Biochemist: How does a small helical protein grip a site where greasy side chains lie among acidic ones and exposed backbone? The target is an ATP synthase F1 complex delta/epsilon subunit N-terminal domain-containing protein from Ochrophyta.

Its sequence: MLSRSSTVAKTLLSRTRGVAARSFSSEATEAATSVSLNFSVPYESIYEGASVESVIIPGTEGEYGVTANHVPYVAQMKPGILTVQFDATESEQYFVAGGYAVTHANSVTDVVCVEAVKVDDLDASAVSANYEAAKSAAASAASGSQEEAEAQIDMEVNKTMGAALGLTLG

The starting 82-residue minibinder: SREKRIEFLEKLEEALKKAKDAEEFIESLEEIFEEYEEDFKFAKRYLEFFKLKYGLDEDEDVEEELFTDFLYNLRIALAVAQ

Structural biologist: It has to bury nonpolar surface without stranding polar groups away from water. Every structure and binding effect we discuss is inferred by computation, not measured.

Biochemist: Call the best design so far the parent. What does A to L at position 79, in binder helix 4, do?

Structural biologist: It is predicted to be tolerated, without gain, so the parent stays. Alanine grazes target V157, while leucine lies against target D154, probably a poor partner for added hydrocarbon.

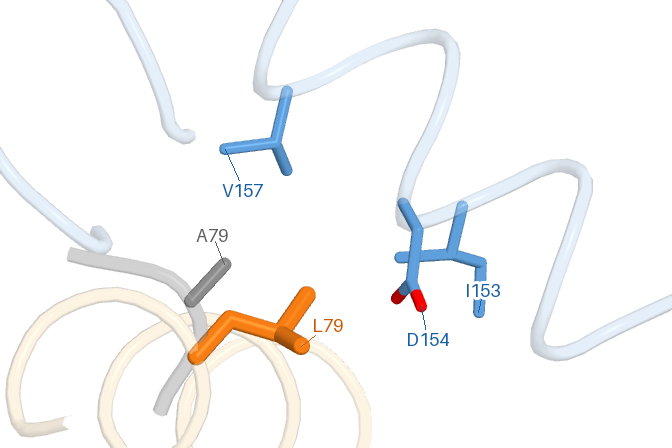
A to L at position 79, with the old side chain gray, the new one orange, and target I153, D154 and V157 blue. Dashes in these pictures mark polar contacts in a single prediction; some don't hold up in repeat predictions, and the text doesn't count them.

Biochemist: And A to E at position 43, in helix 3?

Structural biologist: That is expected to reduce affinity. Alanine rests on target P42, and their backbones share a hydrogen bond. The mutant cannot be placed reliably; perhaps a larger, charged group doesn't fit there.

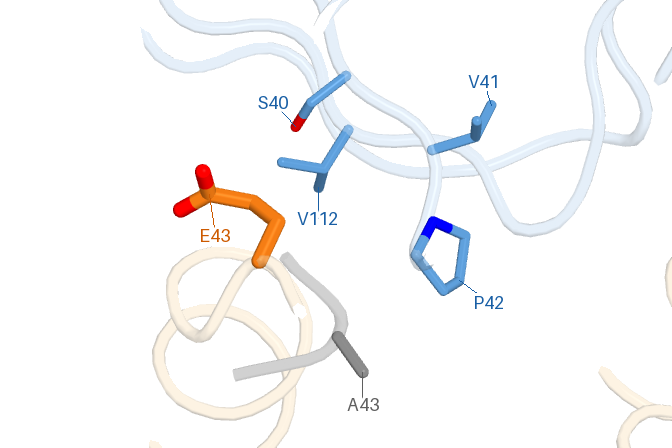
A to E at position 43, overlaid on the parent's pose, near target V41, P42 and V112.

Biochemist: What about F to I at position 40, in the loop before helix 3?

Structural biologist: It is predicted to be severely damaging. The ring covers target P42 and Y43, and with isoleucine no dependable pose emerges. A side chain that branches near the backbone may lack the reach.

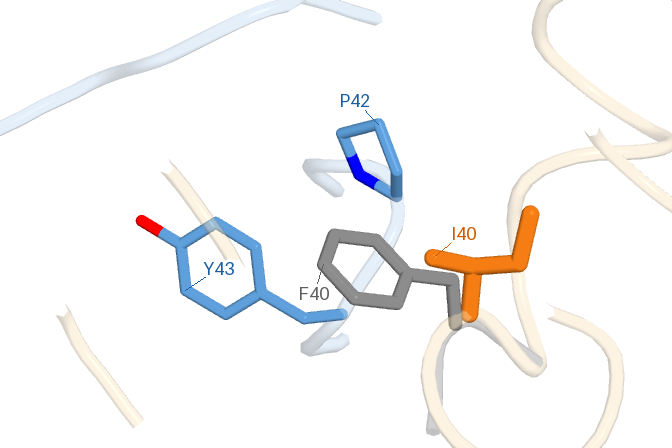
F to I at position 40, overlaid on the parent's pose, beside target P42 and Y43.

Biochemist: R to Q at position 45, in helix 3?

Structural biologist: This mutant is predicted to bind more weakly. Arginine forms a salt bridge with target E48, whereas glutamine leaves the pose uncertain. Positive charge may help near that acid.

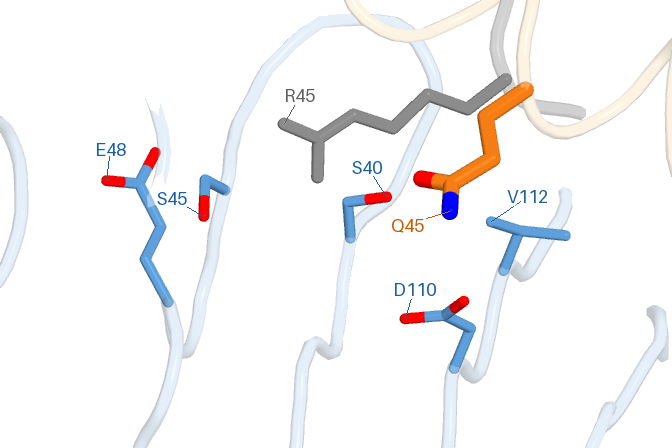
R to Q at position 45, with target S40, E48 and D110.

Biochemist: How does N to T at position 73, in helix 4, fare?

Structural biologist: It is expected to enhance affinity and becomes the parent. Asparagine touches target P79 and A97. Threonine contacts target A97 and V114 and hydrogen-bonds to the A97 backbone, plausibly using both its methyl and its hydroxyl.

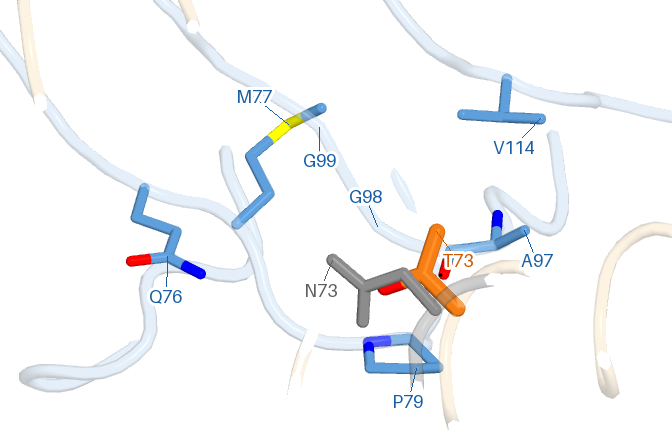
N to T at position 73, with target P79, A97 and V114.

Biochemist: Next door, Y to F at position 72?

Structural biologist: That is computed to be favorable and is carried forward. Both rings lie against target P79, E156 and V157. Tyrosine's hydrogen bond to target T160 disappears, as does binder A77's contact with target V114. Possibly the hydroxyl doesn't repay the cost of leaving water.

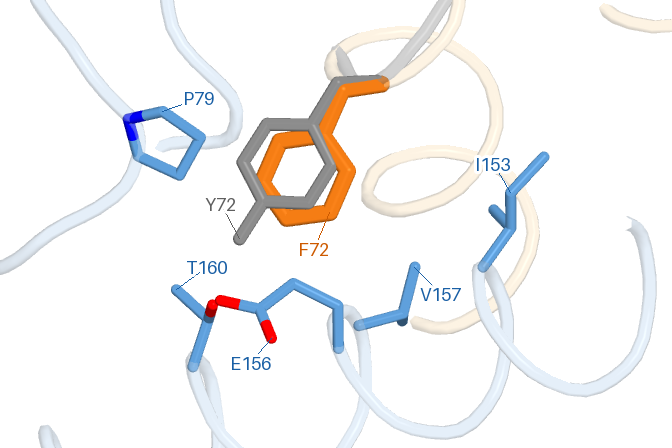
Y to F at position 72, with target P79, E156, V157 and T160.

Biochemist: V to L at position 80, near the end of that helix?

Structural biologist: The mutant is predicted to bind more tightly and takes over as parent. Leucine keeps valine's contacts with target F95, E115 and V117 and also reaches M161, apparently filling a largely nonpolar patch better.

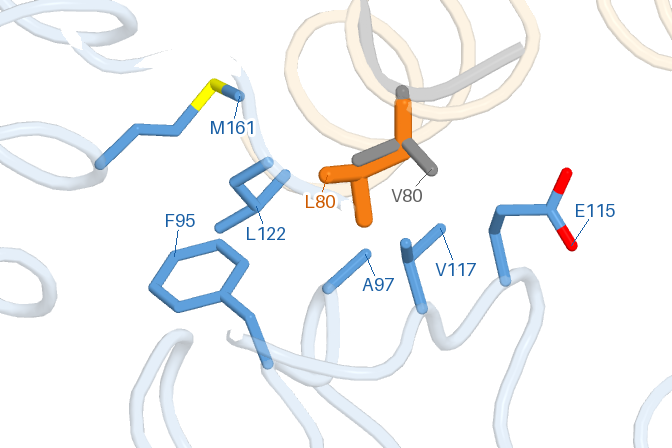
V to L at position 80, with target F95, V117 and M161.

Biochemist: What happens with F to T at position 42, at the start of helix 3?

Structural biologist: It is expected to reduce affinity sharply. Phenylalanine spreads across target S40 and P42 through S45. Threonine retains the S40 contact and the backbone bond to P42, and adds hydrogen bonds to the target backbone at V41 and P42, while binder K41 loses its backbone bond to P42. The new bonds seem unable to replace the ring's broad coverage.

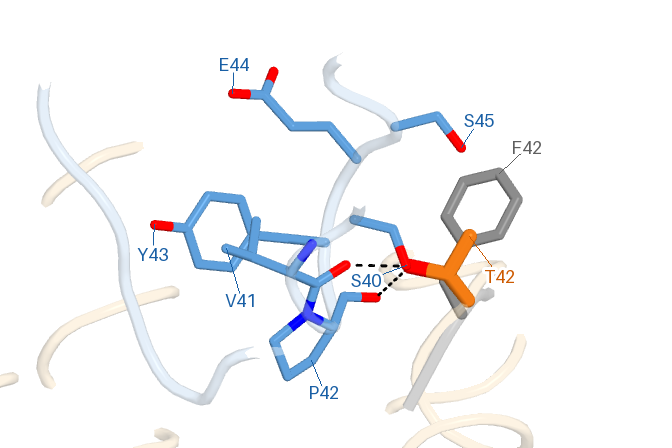
F to T at position 42, with the parent overlaid on the mutant's pose, along target S40 through S45.

Biochemist: And L to A at position 80?

Structural biologist: That is computed to be unfavorable. Alanine touches only target F95, giving up E115, V117 and M161, which again suggests that reach matters. Binder T73 also loses its hydrogen bond.

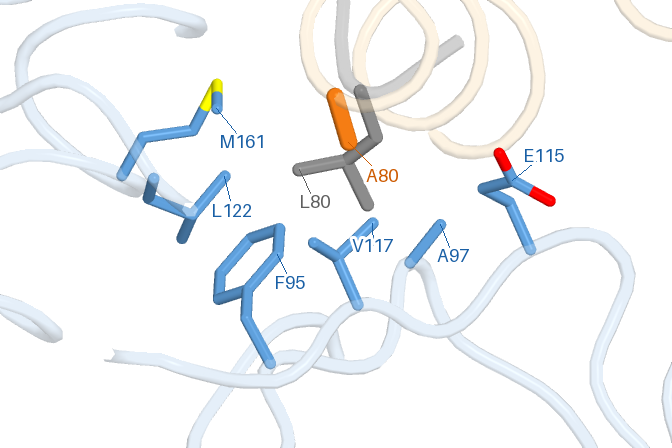
L to A at position 80, with target F95, E115, V117 and M161.

Biochemist: Suppose we combine L to T at position 9, D to L at position 39, A to E at position 79 and L to I at position 80?

Structural biologist: Together they are predicted to be highly damaging, with no trustworthy pose. In the parent, L9 in helix 1 and D39 in helix 2 only brush target V114 and Y43, respectively, while A79 and L80 both meet target M161. Disturbing that patch might contribute, but no single mutation can be blamed.

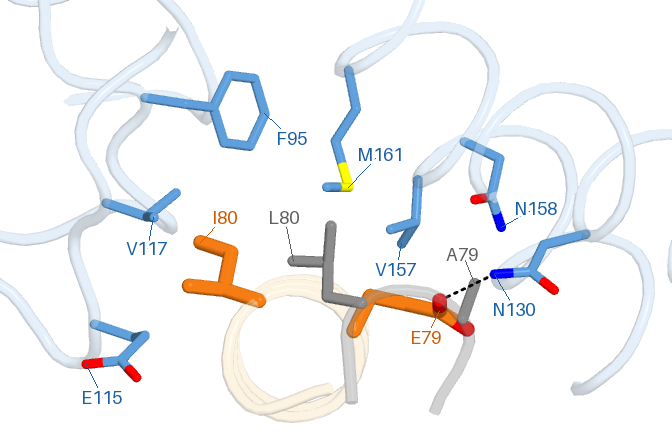
L to I at position 80 and A to E at position 79, with target F95, V157 and M161.

Biochemist: What about reverting, T to N at position 73?

Structural biologist: It is predicted to be tolerated, with little change, and the parent keeps threonine. Asparagine trades the backbone hydrogen bond and target V114 for target P79. Threonine's earlier advantage may therefore depend on its neighbors; the contacts don't explain the difference.

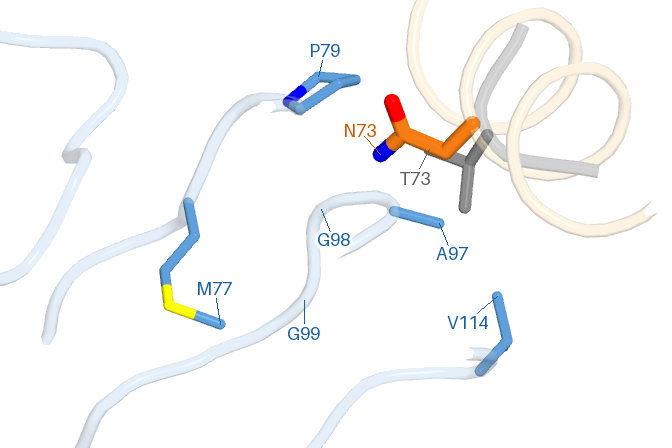
T to N at position 73, with target P79, A97 and V114.

Biochemist: Take R to Q at position 5, K to R at position 41, F to R at position 42 and A to G at position 81 together.

Structural biologist: That mutant is predicted to bind far more weakly, and its placement is unresolved. The parent's R5 hydrogen-bonds to target Y43 and pairs with E115, its K41 and F42 bond to the target's P42 backbone, and its A81 skims target E115. Losing the F42 ring is a plausible cause, though it isn't isolated here.

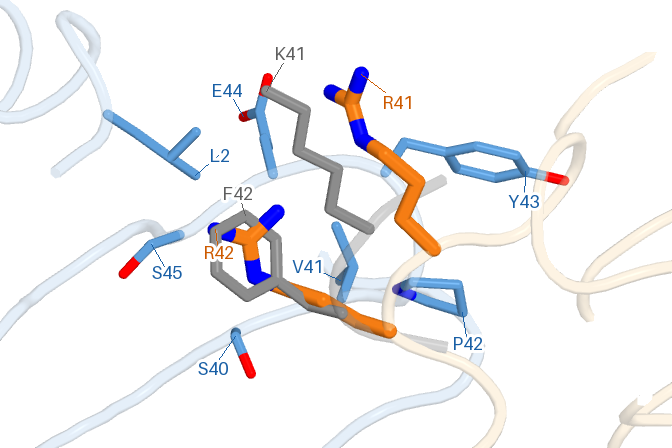
F to R at position 42 and K to R at position 41, with target P42, Y43 and E44.

Biochemist: How does F to I at position 40 behave in the current parent?

Structural biologist: Again it is computed to be strongly unfavorable. This time there is a pose, in which isoleucine leaves target P42 and Y43 and finds no lasting partner. Binder K41 loses its backbone bond and binder F42 loses target Y43, suggesting that position 40 steadies its neighbors.

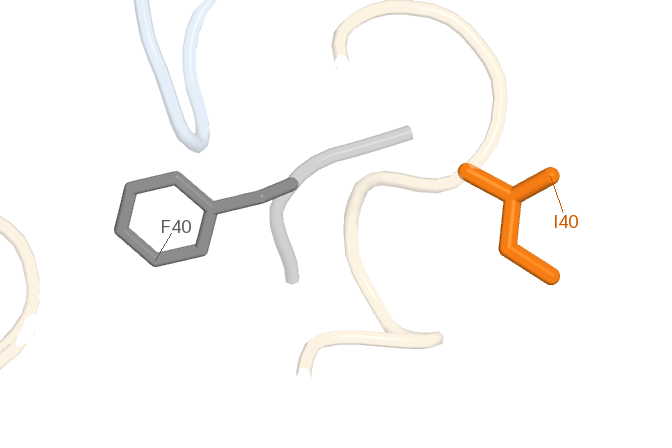
F to I at position 40, with the parent overlaid on the mutant's pose.

Biochemist: Suppose we combine F to M at position 40, K to P at position 41, R to K at position 45 and F to A at position 49?

Structural biologist: The set is predicted to be advantageous, and all four enter the parent. Methionine still covers target P42 and Y43. Proline, lacking an amide hydrogen, loses the backbone bond to target P42, and lysine keeps the charge but not the E48 salt bridge. Alanine in helix 3 retains target Y100 but releases V102, D110 and V112, while binder L52 picks up V102. These contacts, mostly losses, don't explain the gain, and no one mutation earns the credit.

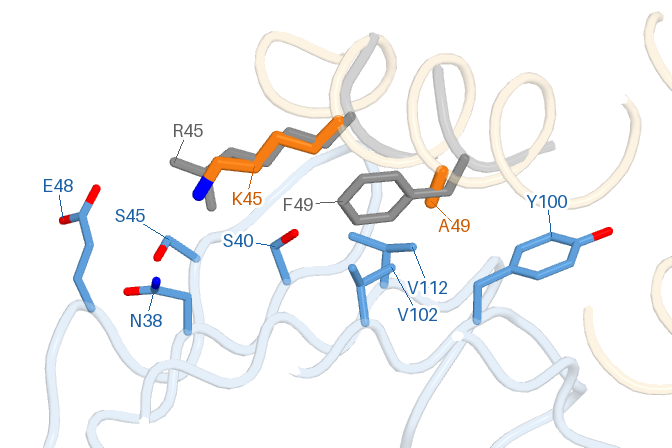
F to A at position 49 and R to K at position 45, with target E48, Y100, V102 and V112.

Biochemist: And L to Q at position 56, in helix 3?

Structural biologist: Affinity is expected to stay about the same, so leucine remains. Either side chain leans on target V74, perhaps because glutamine's methylene groups suffice.

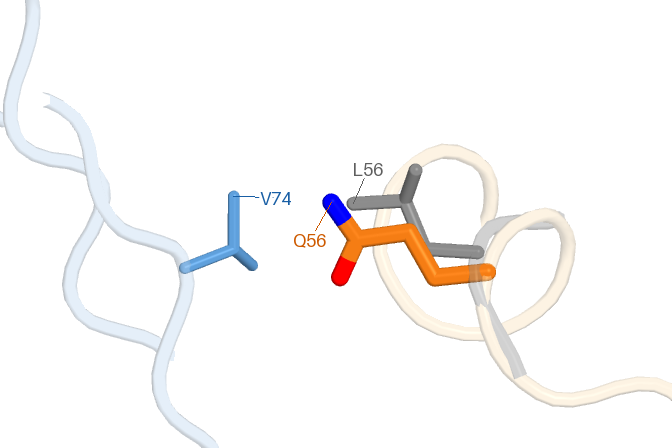
L to Q at position 56, beside target V74.

Biochemist: Which design comes out best overall?

Structural biologist: The one carrying M40, P41, K45, A49, F72, T73 and L80. It is predicted to bind far more tightly than the start, through a confidently modelled interface.

Its sequence: SREKRIEFLEKLEEALKKAKDAEEFIESLEEIFEEYEEDMPFAKKYLEAFKLKYGLDEDEDVEEELFTDFLFTLRIALALAQ

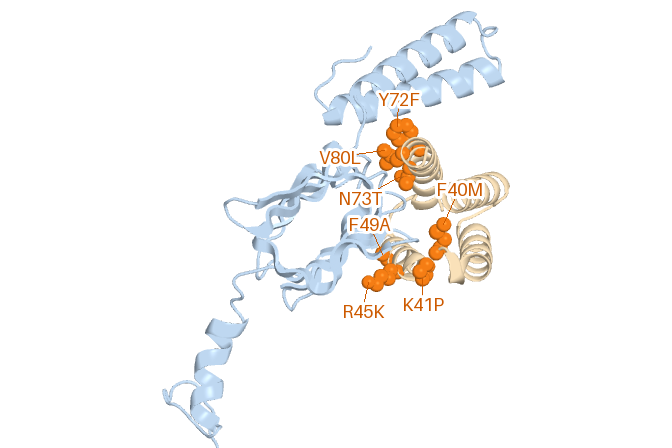
The final complex, with the target pale blue, the binder pale orange and side chains that differ from the start as orange spheres.

Biochemist: So what does this target want from a binder?

Structural biologist: The predictions favor broad nonpolar coverage of two patches. Around target P42 and Y43, that means phenylalanine at binder position 42, with its backbone hydrogen bond, and phenylalanine or, in the combination seen, methionine at 40. On helix 4, they favor phenylalanine at 72 against target P79 and V157, and leucine at 80 spanning target F95 to M161; threonine's benefit at 73 is less certain. Binder R5, Y46, R75 and I76 also line the interface, though none is varied alone.

They disfavor isoleucine at 40, threonine at 42, glutamate for the small alanine at 43, neutral glutamine at 45 and shorter side chains at 80. At these patches, close packing appears to count for more than extra hydrogen bonds.